# An antibody Fv modelled against a bacterial sigma factor

A tryptophan on a target helix, a turn away from a run of arginines, stood out in the binding site, offering a broad aromatic surface beside positive charge. The target was a bacterial sigma-70 family RNA polymerase sigma factor, or one domain of it, and the binder was an antibody Fv.

Target sequence: MLAIVLTQARQAAVSYRCSVEDLVQAGCIGLGEAIEGYDVRRGARFSTVAWTWIRRRIGEEVVRLSGARSRSVMRELSHP

Starting Fv: VH: EVQLVESGGGLVQPGGSLRLSCAASGYVSILAAYHWVRQAPGKGLEWIGGILPVIDVRIFSPKFKGRFTISADTSKNTAYLQMNSLRAEDTAVYYCARETPYLGFAYWGQGTLVTVSS VL: DIQMTQSPSSLSASVGDRVTITCRASSSVYSEFLHWYQQKPGKAPKLLIYSASSLQSGVPSRFSGSRSGTDFTLTISSLQPEDFATYYCQQEYEGYTFGQGTKVEIK

The two are predicted to dock like this:
């Protein structure tokens, strides 16, 4: 799971011109939330729950660091 | 504007195989996974699986037991659903969908009809 | 896996009515991972509400979402003719599961 966090954070940082360190931290927060909330008795794989939390927290951090609405961030990245 | 166009649907006999394509155009976030969702006639929505192409991570509904596989070609901005050992109950409209950074399927194609019949 | 049970399965209402649709999760689902969609006949679904209560861009403000315990609610404050559709909830906390749908018919 850590390798997935690092890979996704690096790709997002390049695409959105954000700090890799901040996005890795956000991804690690998502991983922590997955660990804290995971219940093996419910039948899902840990990777399923971790995948969802990590993507959500990195996405939120990208929006927050840009200081802009999601549309503005998307437009900036699409017009290099 | 993000656009998704599914193709490859049609009539196929039970036991057959079919590959669906989802061609994406417009701005596409690297955080957005491709998802396949189907809808049998008169029925509800059913998630099949998804792929995040940038890191080649796939997740599947357990229901499909490896009969279906998902792939992507980032150079063509296209995702694929390979369906094998098709059954009559696989008859449905197949949608491609993509997410925002906050998740949720914000972008959908128009769907492609797959009919499995003798 | 998490099952999402919608109620009612269908309803009929007049223009201007307040409409409420409920979605109950069989196991806990964080609000971040609960979404609502509208689907009109012959069309693809359209995202209305993400993260239980956040309004998707371009969606009229008469749509709102809320949570109470294990129940999630979609509300249309004043039903319009264009709101004739089927509505689905969907969770993505453990896999991806849709509710069975609620068909809203306008008299």
């Amino acid at each position: 799971m850590l390798a997935i966090v690092l890979t996704q954070a690096r790709q997002a940082a390049v695409s959105y011109r954000c700090s890799v360190e901040d996005l890795v931290q956000a991804g690690c927060i998502g991983l922590g939330e997955a660990i804290e909330g995971y219940d093996v008795r419910r039948g899902a794989r840990f990777s399923t729950v971790a995948w969802t939390w990590i993507r959500r927290r990195i996405g939120e951090e990208v929006v927050r660091l840009s200081g802009a609405r999601s549309r503005s961030v998307m437009r900036e990245l699409s017009h290099p | 504007e993000v656009q998704l166009v599914e193709s490859g649907g049609g009539l196929v006999q039970p036991g057959g195989s079919l590959r669906l394509s989802c061609a994406a155009s417009g701005y596409v976030s690297i955080l957005a996974a491709y998802h396949w969702v189907r809808q049998a006639p008169g029925k509800g929505l059913e998630w099949i699986g998804g792929i995040l192409p940038v890191i080649d991570v796939r997740i599947f509904s357990p229901k499909f037991k490896g009969r279906f596989t998902i792939s992507a070609d980032t150079s063509k901005n296209t995702a694929y659903l390979q369906m094998n050992s098709l059954r009559a109950e696989d008859t449905a409209v197949y949608y491609c969908a993509r997410e925002t950074p906050y998740l949720g399927f914000a972008y959908w194609g128009q769907g492609t009809l797959v009919t499995v019949s003798s | 896996d998490i099952q999402m049970t919608q109620s009612p399965s269908s309803l009929s209402a007049s223009v201007g009515d307040r409409v409420t649709i409920t979605c109950r999760a069989s196991s806990s689902v964080y609000s971040e991972f609960l979404h609502w969609y509208q689907q009109k006949p012959g069309k693809a679904p359209k995202l209305l509400i993400y993260s239980a209560s956040s309004l998707q861009s371009g969606v009229p403000s008469r749509f709102s979402g809320s949570r109470s315990g294990t129940d999630f609610t979609l509300t249309i404050s004043s039903l319009q003719p264009e709101d004739f559709a089927t509505y689905y909830c969907q969770q993505e906390y453990e896999g991806y599961t849709f509710g069975q749908g609620t068909k809203v018919e306008i008299k």

All structures and binding outcomes were computational estimates, and none was measured. Each design was made from, and compared with, the best design so far, called the template. Residues are numbered sequentially along each chain, and those marked heavy or light belong to the Fv.

## Light-chain acids beside target arginines

Binding after light Glu94Asp was predicted to be worse than that of the template. In CDR-L3, Glu94 had formed a salt bridge with target Arg42 and lain against Arg42 and Ala44. Aspartate keeps the charge on a shorter side chain, but the design gave no reliable pose, so the cause remained open.

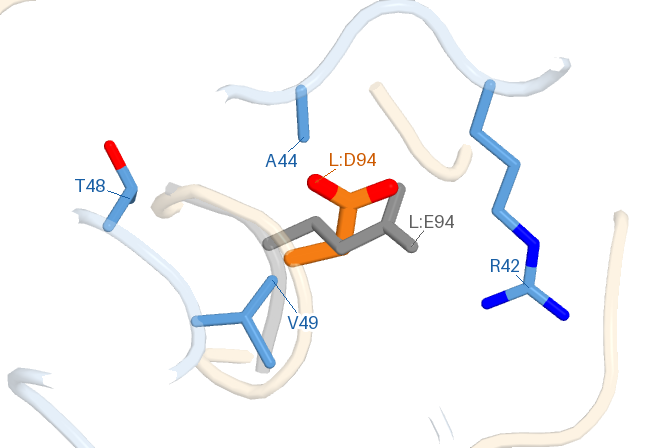
Light Glu94Asp near target Arg42 and Ala44, with the old side chain in gray, the new one in orange and target residues in blue. The close-ups each come from a single predicted structure, whose polar contacts are dashed; the text goes by what most predictions agree on, which may be fewer bonds.

Light Glu32Trp, computed against the template, was negative for binding. This CDR-L1 glutamate had rested on target Arg56, hydrogen-bonded to it through backbone and paired with the charge of Arg57. The variant could not be placed with confidence, and the bulky indole may have been hard to fit beside these arginines.

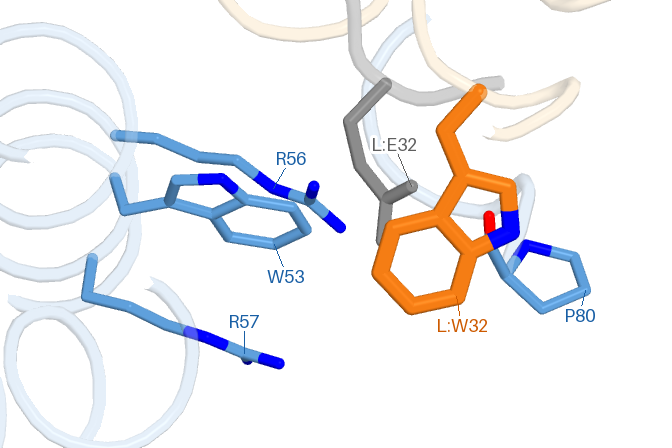
Light Glu32Trp with target Trp53, Arg56 and Arg57.

## The heavy-chain CDR-H3 and CDR-H1 loops

With heavy Leu103Met included, the Fv was expected to underperform the template by a wide margin. Leu103 in CDR-H3 had packed against target Arg55 and Arg56, whose side chains have nonpolar stems. No dependable pose emerged. Methionine is also hydrophobic, so the branched, less flexible shape of leucine may have been what mattered.

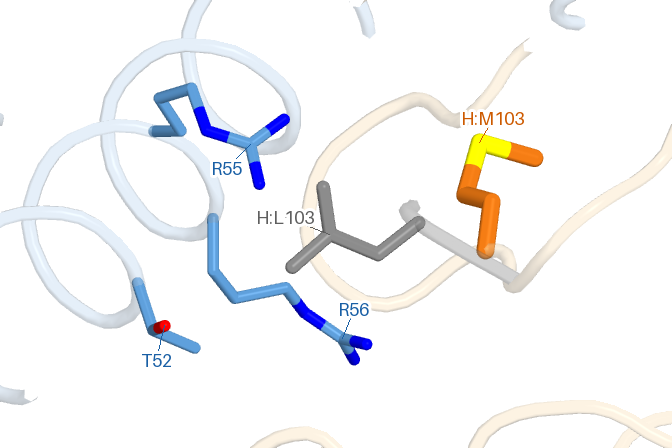
Heavy Leu103Met, laid onto the template's pose, with target Thr52, Arg55 and Arg56.

Predicted binding after heavy Tyr27Phe fell below that of the template. Tyr27 in CDR-H1 had only grazed target Tyr16, and the substitution removed just a hydroxyl group. The binding mode became uncertain, a result that so marginal a contact did not explain.

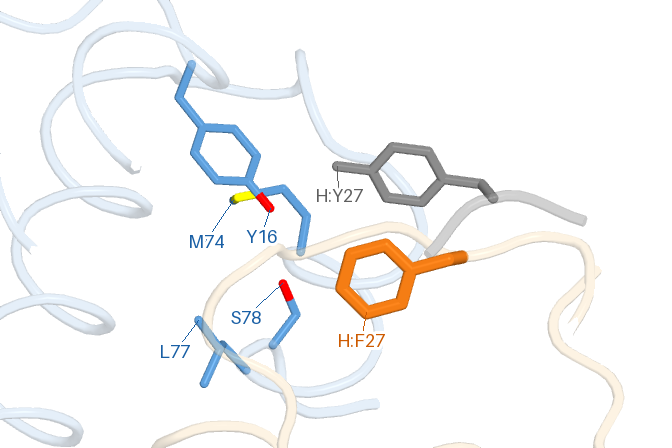
Heavy Tyr27Phe with target Tyr16, Met74 and Leu77.

## The light chain at target Thr52 and Trp53

The computed effect of light Glu92Ser on binding was unfavorable. Glu92 in CDR-L3 had made a backbone hydrogen bond with target Thr52, which serine could in principle retain. The loss of negative charge near a basic surface may have contributed, but there was no trustworthy pose to test this against.

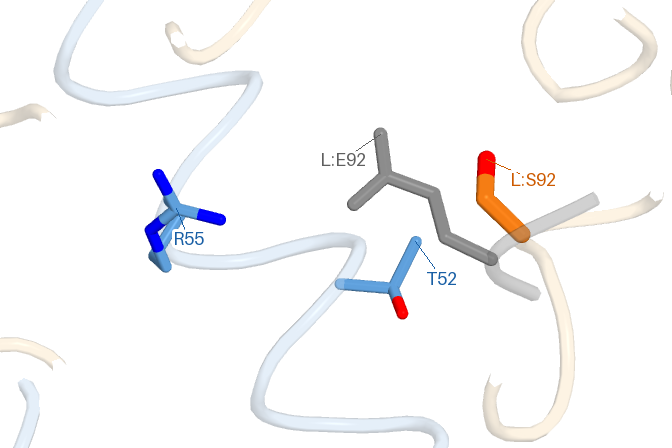
Light Glu92Ser with target Thr52 and Arg55.

An Fv carrying light Tyr93Arg was expected to fall far short of the template. The CDR-L3 tyrosine had covered target Val49 and Trp53, and its replacement left no convincing pose. Arginine probably suited this nonpolar patch poorly, and it also added positive charge near target Arg42.

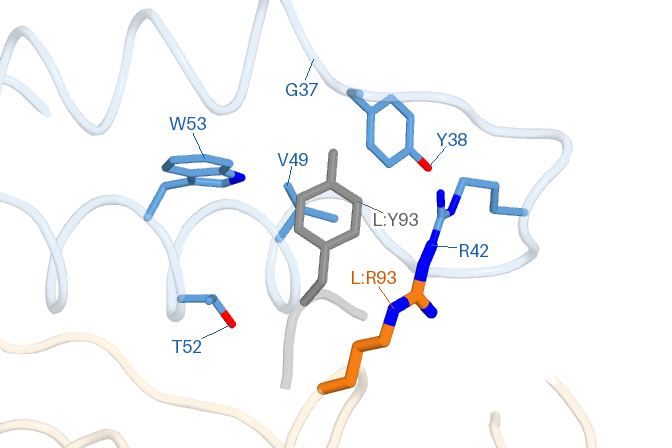
Light Tyr93Arg with target Arg42, Val49 and Trp53.

Binding after light Tyr30His was predicted to be much worse than the template's. Tyr30 had leaned on target Trp53 from CDR-L1. The variant's placement was unresolved, but the smaller, more polar imidazole plausibly offered the tryptophan too little hydrophobic surface.

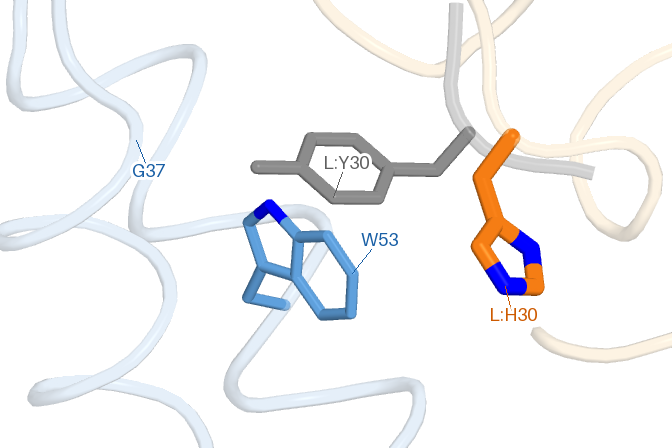
Light Tyr30His with target Gly37 and Trp53.

## The heavy chain across the helical face

Heavy Tyr102Ile, computed against the template, was positive for binding. In CDR-H3, Tyr102 had made a backbone hydrogen bond with target Arg56 and contacted Glu60 and Val63. Isoleucine kept the bond and the Glu60 contact, left Val63, and packed against target Arg56, Gly59 and Met74. Heavy Thr100 and Leu103 reached target Leu77 and Met74, respectively, and heavy Glu99 gained a hydrogen bond to target Trp51, while light Glu92 lost its bond to target Thr52. The compact aliphatic side chain apparently let the loop fit between the helix and the target's C-terminal segment. This design became the template.

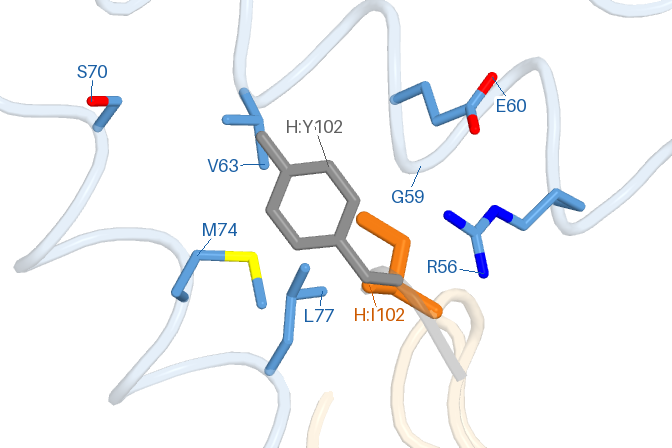
Heavy Tyr102Ile with target Arg56, Gly59, Glu60, Val63 and Met74.

With heavy Ile59Phe, the Fv was expected to do far worse than the new template. Ile59 in CDR-H2 had touched target Thr48 and Trp51, whereas phenylalanine touched only Trp51. The pose shifted, and despite new contacts elsewhere, heavy Ala33 came away from target Trp51 and heavy Leu52 from target Gln8 and Arg55. The ring was probably too large for the packing around the tryptophan.

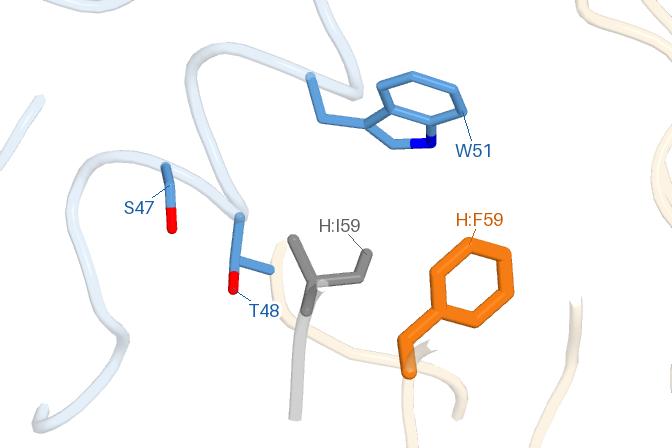
Heavy Ile59Phe with target Ser47, Thr48 and Trp51.

Predicted binding after heavy Glu99Asp exceeded that of the template. Glu99 in CDR-H3 had formed a salt bridge and a backbone hydrogen bond with target Arg55, plus a hydrogen bond with Trp51. Aspartate retained only the salt bridge. Heavy Tyr27, Val54 and Ile55 gained contacts with target Glu76, Gln11 and Gln8, respectively, as others were lost, including that of heavy Ile102 with target Met74. The shorter acid may have held the arginine with less strain, although the contacts gave no clear reason for the gain. The substitution was carried forward with heavy Tyr102Ile.

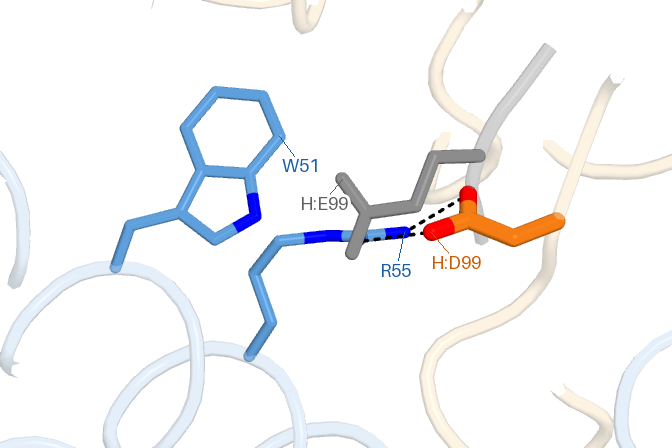
Heavy Glu99Asp with target Trp51 and Arg55.

The computed outcome of heavy Ser29Phe was strongly negative for binding. Ser29 in CDR-H1 had hydrogen-bonded to target Tyr16. Phenylalanine instead lay against Tyr16 and Leu77, and the Fv moved, separating heavy Tyr27, Ile30 and Leu31 from target Glu76, Ser15 and Tyr16, respectively. The ring seemed to gain its own contacts by displacing the rest of the loop.

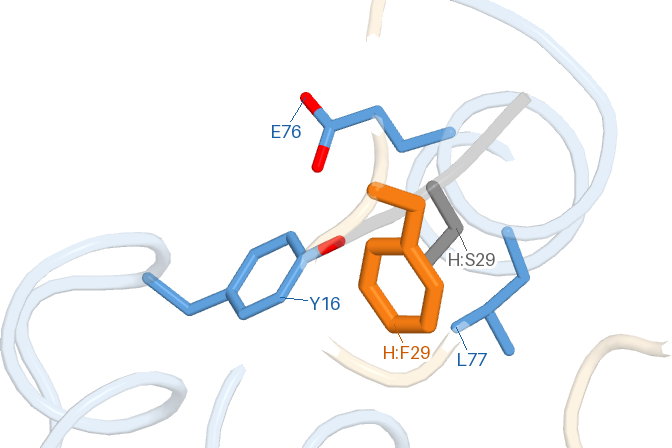
Heavy Ser29Phe with target Tyr16, Glu76 and Leu77.

An Fv containing heavy Leu52Asp was expected to trail the template. Leu52 in CDR-H2 had packed against target Trp51 and Arg55. Aspartate stayed on Trp51 and hydrogen-bonded to target Gln8, but formed no salt bridge with Arg55. Light Tyr96 switched its hydrogen bond from target Trp51 to Thr52, and heavy Ile102 lost target Leu77. Nonpolar cover evidently suited this spot better than another acid.

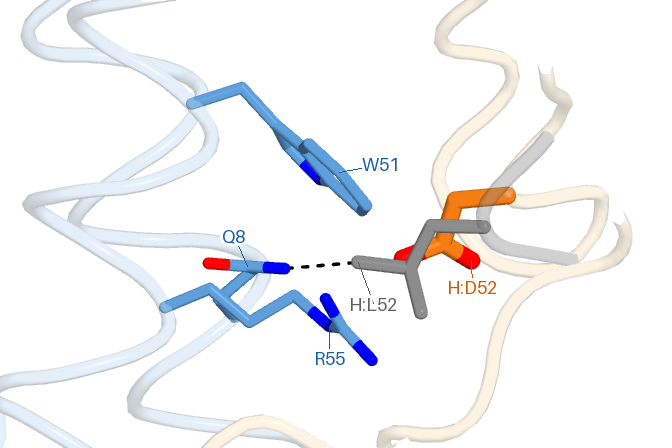
Heavy Leu52Asp with target Gln8, Trp51 and Arg55.

## The charged edge of the light chain

Binding after light Glu32Gly was predicted to be on par with the template's. In this template, Glu32 no longer paired with target Arg57 and sat close to the like charge of Glu60. Glycine kept the backbone hydrogen bond with target Arg56 while giving up both the packing against it and the likely repulsion, effects that may have cancelled. The earlier tryptophan result thus pointed more to bulk than to a need for charge, although the templates differed. Glu32 was retained.

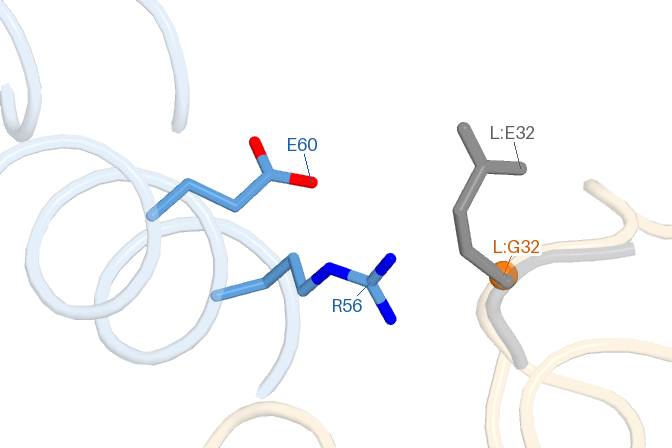
Light Glu32Gly with target Arg56 and Glu60.

Light Glu94Asp, computed this time against the doubly substituted template, was neutral for binding. Aspartate preserved the salt bridge and packing with target Arg42 but lost Ala44 and Val49, while contacts appeared elsewhere, including light Ile2 with target Arg42. The substitution's cost therefore seemed to depend on the rest of the interface. It was not adopted.

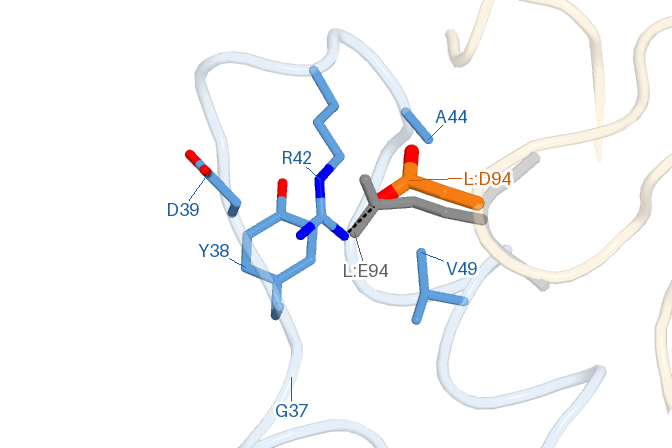
Light Glu94Asp with target Arg42, Ala44 and Val49.

## CDR-H3 at target Arg55 and Arg56

With heavy Asp99Gly included, the Fv was expected to bind far less well than the template. Glycine removed the carboxylate that had paired with target Arg55, and no credible pose was found. Since both glutamate and aspartate had formed this salt bridge, it was probably an anchor, although added loop flexibility could also have contributed.

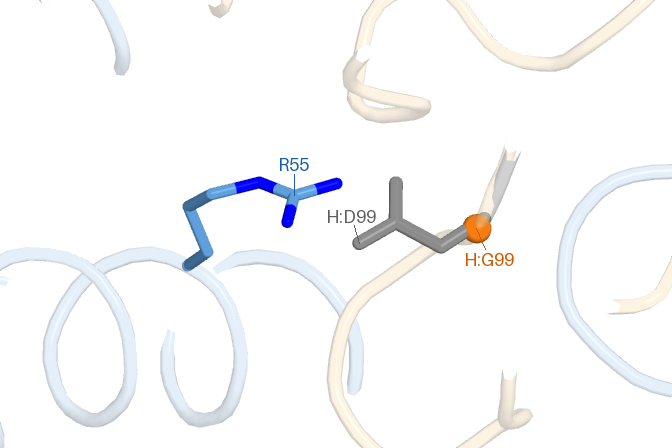
Heavy Asp99Gly, laid onto the template's pose, with target Arg55.

Predicted binding after heavy Ile102Ser was much poorer than the template's. Isoleucine had packed against target Arg56, Glu60 and Leu77, besides making a backbone hydrogen bond with Arg56. Serine offered only a hydrogen bond to Arg56. Heavy Pro101 moved from target Gly59 to Arg56, heavy Leu103 lost target Leu77, and light Glu32 lost its bond to target Arg56. With tyrosine and serine both behind isoleucine, the position appeared to favor a medium-sized hydrophobic side chain.

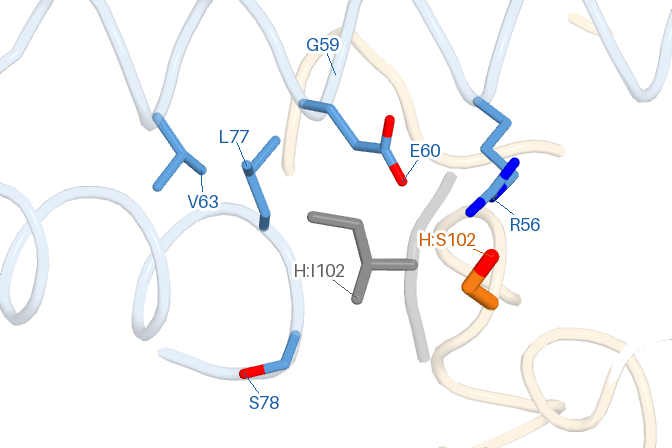
Heavy Ile102Ser with target Arg56, Glu60 and Leu77.

## The interface as a whole

The best design carried heavy Glu99Asp/Tyr102Ile and an unchanged light chain. Its predicted binding was far better than that of the starting Fv, and its interface was modelled with moderate confidence.

Final Fv: VH: EVQLVESGGGLVQPGGSLRLSCAASGYVSILAAYHWVRQAPGKGLEWIGGILPVIDVRIFSPKFKGRFTISADTSKNTAYLQMNSLRAEDTAVYYCARDTPILGFAYWGQGTLVTVSS VL: DIQMTQSPSSLSASVGDRVTITCRASSSVYSEFLHWYQQKPGKAPKLLIYSASSLQSGVPSRFSGSRSGTDFTLTISSLQPEDFATYYCQQEYEGYTFGQGTKVEIK

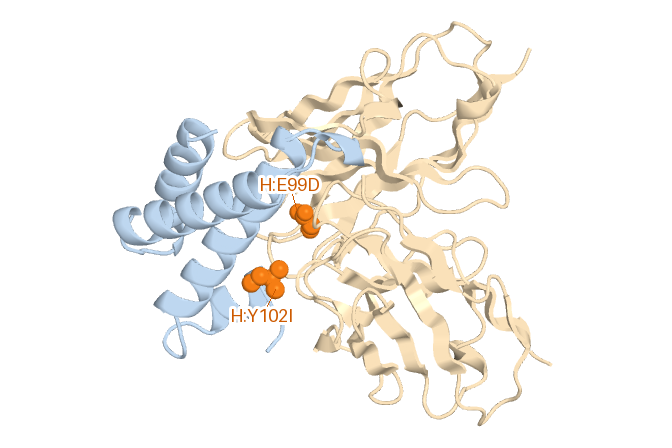
The final complex, with the target in pale blue, the Fv in pale orange and the heavy Glu99Asp/Tyr102Ile side chains as orange spheres.

The predictions favored an interface centered on target Trp51, Trp53, Arg55 and Arg56. In CDR-H3, they called for an acid at heavy 99, preferably aspartate, to pair with target Arg55, and for branched hydrophobic residues at heavy 102 and 103, which both reached target Leu77. Target Trp51 was best served by aliphatic side chains at heavy 52 and 59, and target Trp53 by tyrosines at light 30 and 93. A small hydrogen-bonding residue at heavy 29 suited target Tyr16. An acid at light 94 met target Arg42, with glutamate the safer choice across templates.

The models disfavored large rings at heavy 29, heavy 59 and light 32, charges in place of the nonpolar contacts at heavy 52 and light 93, and stripping back the side chains at heavy 99 and 102. They also supported keeping heavy Tyr27 and light Glu92, for reasons the contacts left unclear.